# Exploring a nanobody interface with a HEAT repeat protein

The target is a HEAT repeat protein from Cytophagales, possibly a single domain of it.

Target sequence: MSKDIQGLIHKMCDKDEAEAYVYADALANIGTEEVLNELLAILKSGDMDNAFLAARALSQLKDKEKALDEVLEVIHDKKNQHQNGGLVQMLGDFDLSEKFVDIFRIFLFGNFKASLFAKEYLDTVEFEISPRVLKKAEKHWKHYLNNSNPDDEEVKAKRVDAEEIIKEIRELLTD

Starting nanobody: QVQLVESGGGLVQPGRSLRLSCAASGYLVSKRTMAWYRQAPGKQRELVASISRRSFKMYADSVKGRFTISRDNGKNTVYLQMNSLKPEDTAVYYCNVILTDYWGQGTQVTVSS

Predicted structure:
């Protein structure tokens, strides 16, 4: 690892650094495979402030789409569920067309901020749907129905939206 | 009153591309799921691709990665871009409003050297 990259990572991850995002942007400007691999390691480190900065840098790379599955893995980790809204917001910088199940899961099970961004993606992204995608979506939908309070106003709203989306996908796949 | 009119078919060599169009009148293509079907001689009609109100897209396994469905609501038209055409894609292609009796007349696609 070059000393320039090592130094920028140290500054980005320094909790006393007032504008750590500057160093994330500098790492993105270098944009090498070495930078990509180091940012992926930081993304998965368990520190959500550092993970957000790493994701900011990853989203600016030429090869950013290589990081999408790793960003989603961090979002889905239950340890991160209350703090991941910024990562979900950053998903908008990626090609989500093959990630319907991931976005649907975030909509159903995410915190307030995460679910709002996921809803926007469900309404705007041109997802590719297959019978396997429908099967997985219905599994998560059934789980949500069985484990949510139907008297909760947020749950009522999510149920209406999710049911409409599931019906649309079923129609799309009807032969 | 509802009419769907397919166009853009023809005879092409393997590996070439064609773009099919389905122009609708008396019906908004944005209202329901629109579909492309195809039927080869002696075979049953099969679903090739569909596009929902939200523009969610489905493709048959045999065309995935080669065909792209799209919609232009301003022109009230649905498209099927067919790339890397193979002889097995030879069929009459039909536009349909899914789960309805609204069908186009079909357009012939022939892929042969």
């Amino acid at each position: 690892m070059s000393k320039d990259i090592q130094g920028l990572i140290h500054k980005m991850c320094d909790k006393d650094e007032a504008e750590a995002y500057v160093y994330a942007d500098a790492l993105a400007n270098i944009g090498t495979e070495e930078v990509l691999n180091e940012l992926l390691a930081i993304l998965k480190s368990g520190d959500m402030d550092n993970a957000f900065l790493a994701a900011r840098a990853l989203s600016q790379l030429k090869d950013k789409e290589k990081a999408l599955d790793e960003v989603l893995e961090v979002i889905h980790d239950k340890k991160n569920q209350h703090q991941n809204g910024g990562l979900v917001q950053m998903l908008g910088d990626f090609d989500l067309s093959e990630k319907f199940v991931d976005i649907f899961r975030i909509f159903l099970f995410g915190n307030f901020k995460a679910s709002l961004f996921a809803k926007e993606y469900l309404d705007t992204v041109e997802f590719e749907i297959s019978p396997r995608v429908l099967k997985k979506a219905e599994k998560h939908w059934k789980h949500y129905l069985n484990n949510s309070n139907p008297d909760d106003e947020e749950v009522k709203a999510k149920r209406v939206d999710a049911e409409e989306i599931i019906k649309e996908i079923r129609e799309l796949l009807t032969d | 009153q509802v009419q769907l009119v397919e166009s853009g078919g023809g005879l092409v060599q393997p590996g070439r591309s064609l773009r099919l169009s389905c122009a609708a009148s008396g019906y908004l293509v944005s209202k329901r799921t629109m579909a492309w079907y195809r039927q080869a001689p002696g075979k049953q009609r099969e679903l090739v691709a569909s596009i929902s109100r939200r523009s969610f897209k489905m493709y048959a396994d045999s065309v995935k990665g080669r065909f792209t469905i799209s919609r232009d609501n301003g022109k009230n038209t649905v498209y099927l871009q067919m790339n890397s055409l193979k002889p097995e894609d030879t069929a009459v292609y039909y536009c349909n409003v899914i789960l309805t009796d609204y069908w186009g007349q079909g357009t012939q696609v022939t892929v042969s050297s």

All structures and binding outcomes here are computed predictions, not measurements. Residues are numbered sequentially along each chain, without an antibody numbering scheme.

The starting design engages the target mainly through its CDR2 loop. Binder F56 sits among hydrophobic side chains, K57 pairs its backbone with a target loop, and R54 reaches a cluster of acids. In CDR1, R32 and T33 meet target E171, while I98 and L99 in CDR3 lie near the end of the target chain. Each candidate is compared with the baseline, the best design so far.

## 1. F to L at position 56

Binder F56 nestles against target F100, F127, I129 and I169. Leucine is predicted to diminish binding sharply. No reliable pose emerges, perhaps because a branched side chain fits this pocket less well than a flat ring.

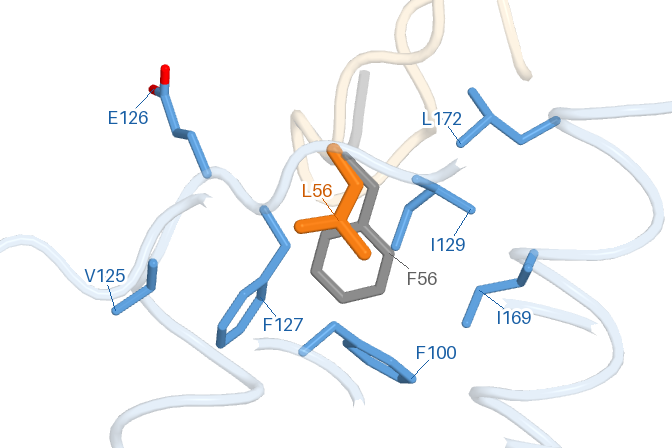
F to L at position 56, overlaid on the earlier pose near target F100, F127 and I169, with the old side chain gray, the new orange and target residues blue. Here and below, any dashes link polar atoms that lie close in one sampled model; the text follows the consensus of the predictions, so the two can differ.

## 2. S to E at position 55

In CDR2, S55 rests against target E126. With glutamate, the modelled interface deteriorates severely. The nanobody cannot be placed with confidence, and repulsion between the two acids is a plausible cause.

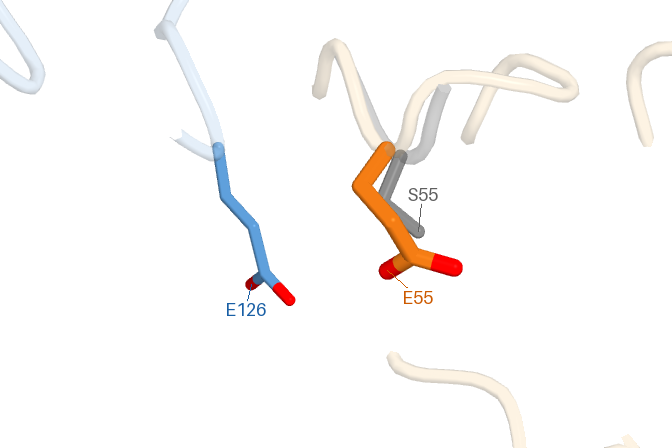
S to E at position 55, overlaid on the earlier pose beside target E126.

## 3. R to E at position 54

Binder R54 forms salt bridges with target D123, E164 and E168, though it also lies near the positive K119. Reversing its charge diminishes predicted binding. The nanobody adopts a different pose, where E54 pairs with target K119 but sits close to D123. The acidic cluster appears to matter more than the lysine.

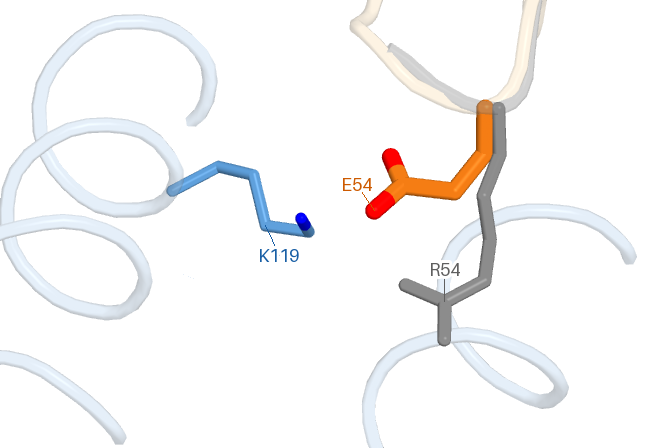
R to E at position 54 near target K119, with the old binder overlaid on the new pose.

## 4. F to Y at position 56

This replacement adds a hydroxyl to the ring lying among target F100, F127, I129 and I169. Predicted binding falls steeply, and no dependable pose remains. The pocket may lack room or a hydrogen-bond partner for the hydroxyl.

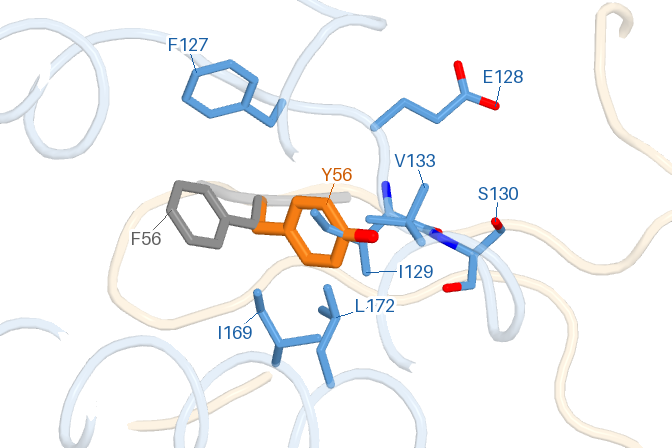
F to Y at position 56, overlaid on the earlier pose near target F127, I129 and I169.

## 5. S to A at position 52

In CDR2, S52 touches target E168 and hydrogen-bonds to it. The modelled interface deteriorates with alanine. Contact persists but the hydrogen bond is gone, a loss that apparently outweighs a new salt bridge from binder R53 to target E168 and a contact between binder F56 and target I165.

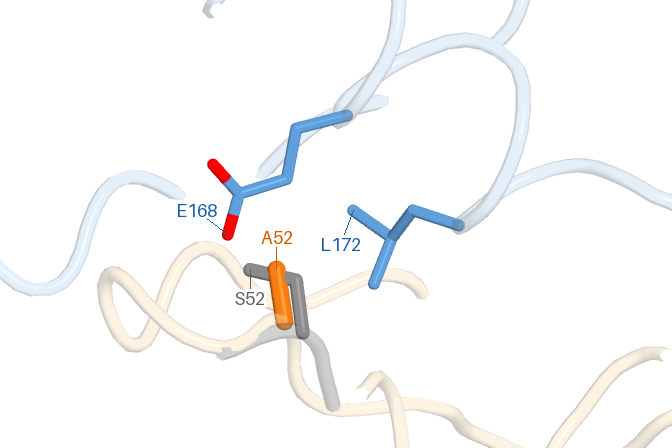
S to A at position 52, with target E168 and L172.

## 6. Y to K at position 59

At the end of CDR2, Y59 leans on target E128. Lysine is predicted to boost binding, and this candidate becomes the baseline. K59 only grazes target E128, so direct contacts do not explain the gain. Longer-range attraction to the acidic surface may contribute.

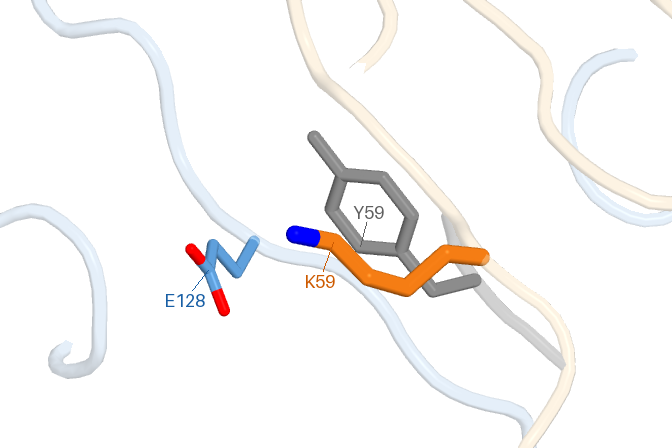
Y to K at position 59, with target E128.

## 7. S to N at position 55

Binder S55, next to target E126, gives way to a neutral amide. Predicted binding is essentially unchanged, and the baseline keeps serine. N55 makes the same contact, suggesting that glutamate's problem is more its charge than its size.

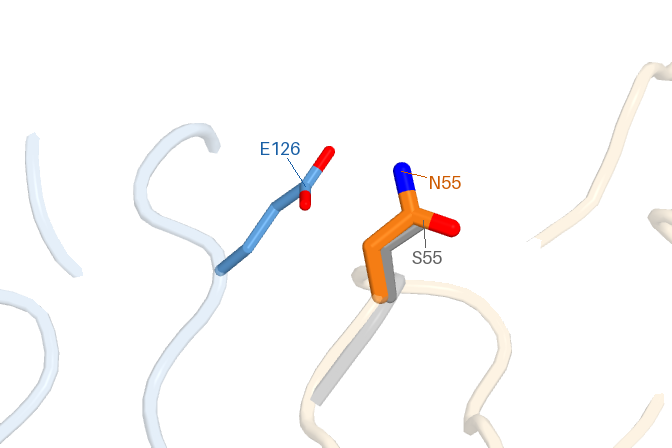
S to N at position 55, with target E126.

## 8. L to A at position 28, R to K at 53, S to G at 55

In CDR1, L28 has no persistent target contact. Binder R53 hydrogen-bonds through its backbone to target E168, and S55 touches target E126. The modelled interface improves, and all three replacements enter the baseline.

A28 likewise makes no lasting contact, K53 keeps the backbone bond, and G55 just brushes target E126 and F127. Glycine might ease the loop's turn, but no single replacement can be credited.

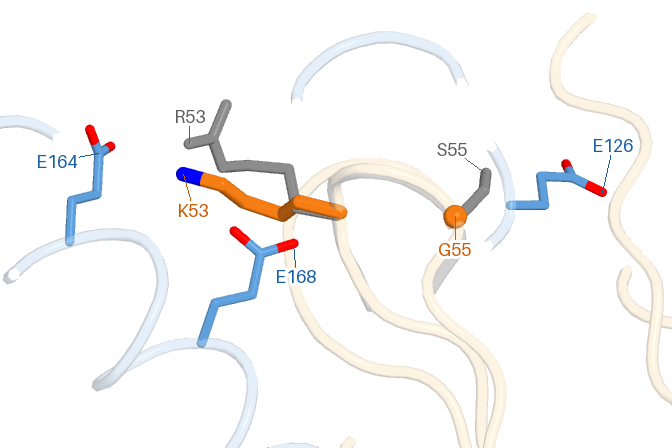
R to K at position 53 and S to G at 55, with target E126, E164 and E168.

## 9. K to R at position 53, G to S at 55, K to I at 57

Binder K53 has its backbone bond to target E168, and G55 skims target E126 and F127. Binder K57 lies along target E126, forming a salt bridge, and pairs backbones with target F127 and I129. Together, these replacements are predicted to diminish binding greatly.

R53 adds a salt bridge to target E168, S55 makes only faint contacts, and R54 now touches target I165. I57 preserves the backbone pairing but loses target E126. That loss is a likely contributor, though it cannot be separated from the two reversions.

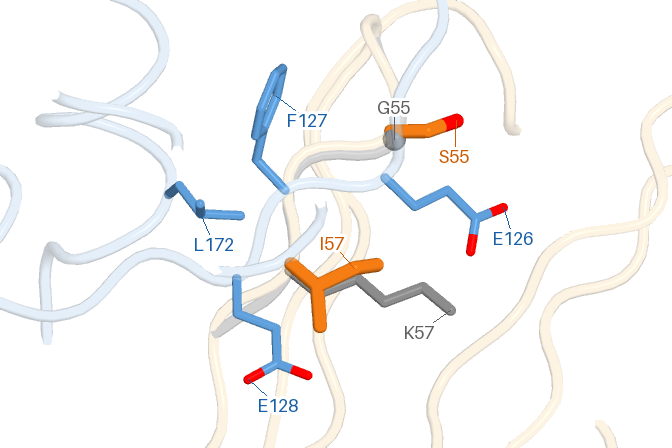
K to I at position 57 and G to S at 55, with target E126, F127 and E128.

## 10. R to Q at position 54, G to D at 55, L to F at 99

Binder R54 bridges to the acidic cluster, G55 lies by target E126, and L99 touches target T174. The modelled interface deteriorates drastically, leaving no trustworthy pose. Removing a positive charge and adding a negative one probably suits this acidic surface poorly, while the effect of F99 is unknown.

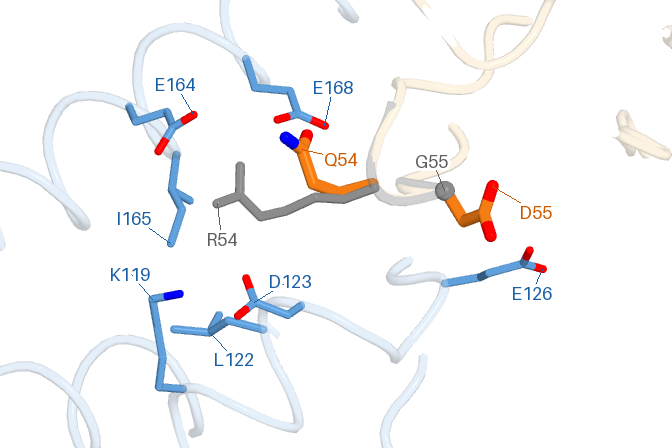
R to Q at position 54 and G to D at 55, overlaid on the earlier pose near target D123, E126, E164 and E168.

## 11. S to T at position 52

Binder S52 hydrogen-bonds to target E168, and threonine offers a hydroxyl with an extra methyl group. Predicted binding drops markedly. The hydrogen bond survives and T52 also touches target L172, so the contacts alone give no explanation. Crowding in a tight space is one possibility.

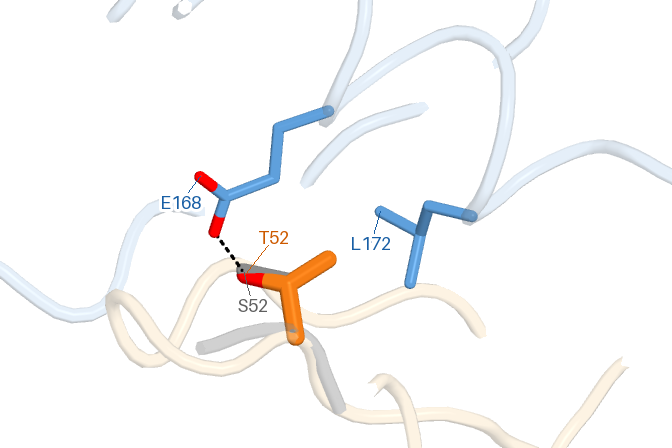
S to T at position 52, with target E168 and L172.

## 12. I to V at position 98

In CDR3, I98 rests on target E171. Valine leaves the modelled interface about as good as before, and the baseline stands. V98 scarcely reaches target E171 and T174, suggesting that isoleucine's hydrophobic contact contributes little.

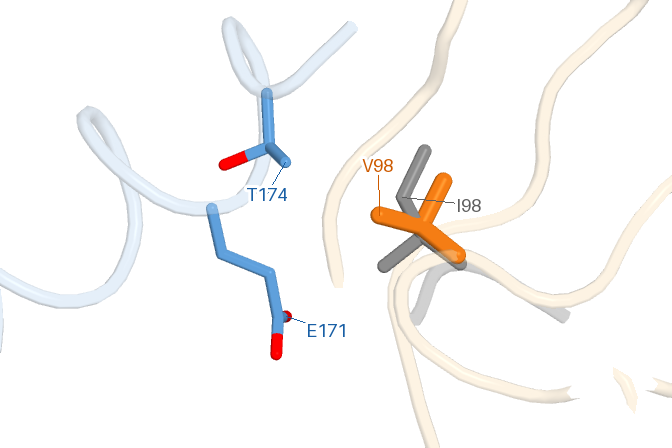
I to V at position 98, with target E171 and T174.

## 13. I to K at position 98

The same isoleucine beside target E171 now becomes lysine. This is predicted to boost binding, and K98 joins the baseline. It retains that contact and hydrogen-bonds to the backbone of target E171, L172 and T174, while binder L99 also meets target E171. Exposed carbonyl oxygens at the end of a helix suit a positive amino group, which probably explains the gain.

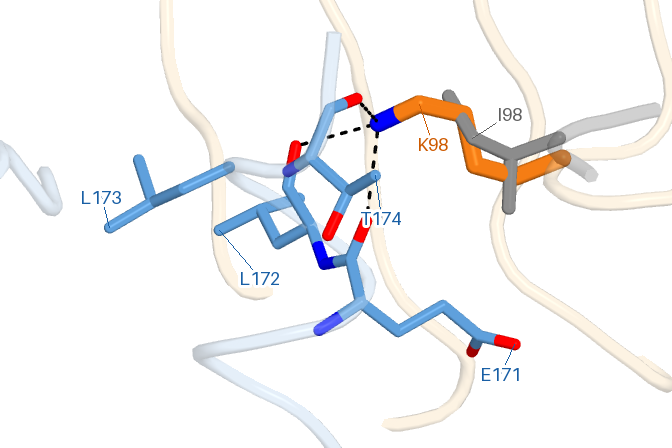
I to K at position 98, with target E171 through T174.

## 14. F to S at position 56

In the baseline, F56 contacts target F100, F127, I129, I165 and I169. The modelled interface deteriorates with serine. S56 touches only target F127, hydrogen-bonding to its backbone. Binder K53 loses its bond to target E168, and K57 lets go of target E126.

New contacts from binder Y37 to target D175, and from S50 and S52 to target L172, apparently cannot make up for the vacated pocket. Why serine retains a pose when leucine and tyrosine do not is unclear, although the baseline differs.

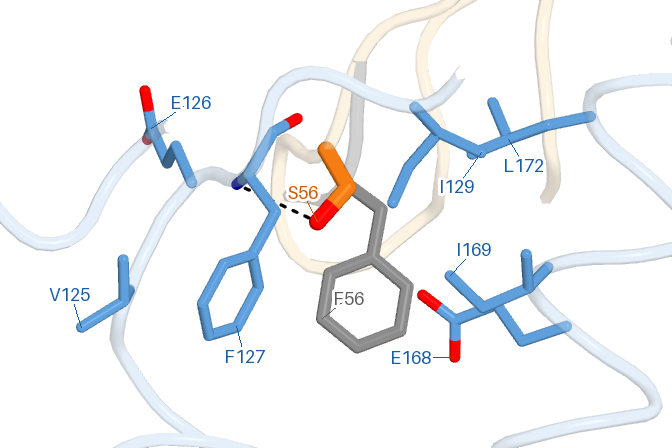
F to S at position 56, with target F127, I129 and I169.

## 15. S to Y at position 52

An aromatic ring replaces the small binder serine that bonds to target E168. Binding is predicted to diminish heavily, and no convincing pose is found. As with threonine, limited space is a plausible reason.

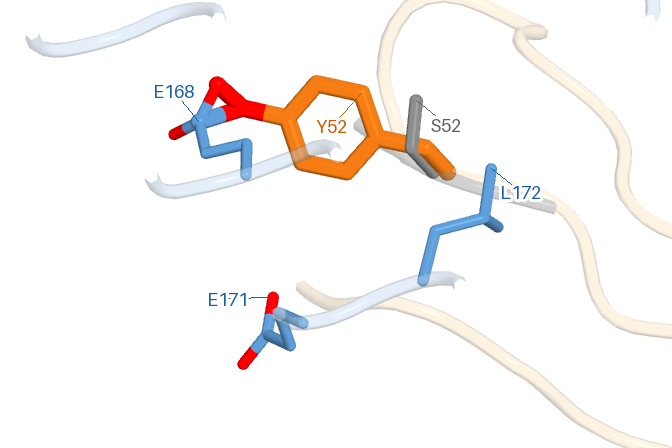
S to Y at position 52, overlaid on the earlier pose near target E168, E171 and L172.

## The resulting design

Candidate 13 is the best overall. It carries L to A at position 28, R to K at 53, S to G at 55, Y to K at 59 and I to K at 98. Its interface is confidently modelled, and its predicted binding is far better than the starting design's.

Final sequence: QVQLVESGGGLVQPGRSLRLSCAASGYAVSKRTMAWYRQAPGKQRELVASISKRGFKMKADSVKGRFTISRDNGKNTVYLQMNSLKPEDTAVYYCNVKLTDYWGQGTQVTVSS

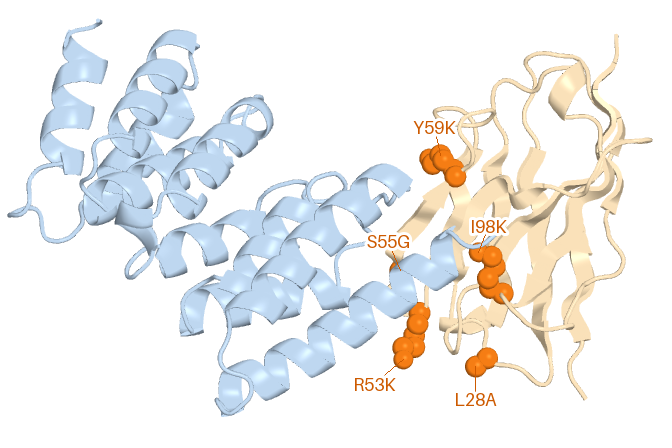
The final complex, with the target pale blue, the binder pale orange and side chains that differ from the start as orange spheres.

## What this target wants

The predictions favor a hydrophobic anchor with positive charge around it. Binder F56 fills the pocket around target F100, F127, I129 and I169, and leucine, tyrosine and serine all do worse. Arginine at 54 engages the acidic cluster, while lysine at 57 combines backbone pairing with a salt bridge to target E126. Position 52 prefers serine, apparently for both its hydroxyl and its small size.

Lysine is also favored at 98, where it reaches backbone oxygens at the target helix's end, and at 59, for less clear reasons. Binder R32, T33, S50 and M58 contact the target's E171 to L173 stretch in both the starting and final designs, but alternatives there are untested.

Position 55 accommodates neutral glycine, serine or asparagine. The predictions argue against acids at 54 or 55, added bulk at 52 and giving up the phenylalanine at 56.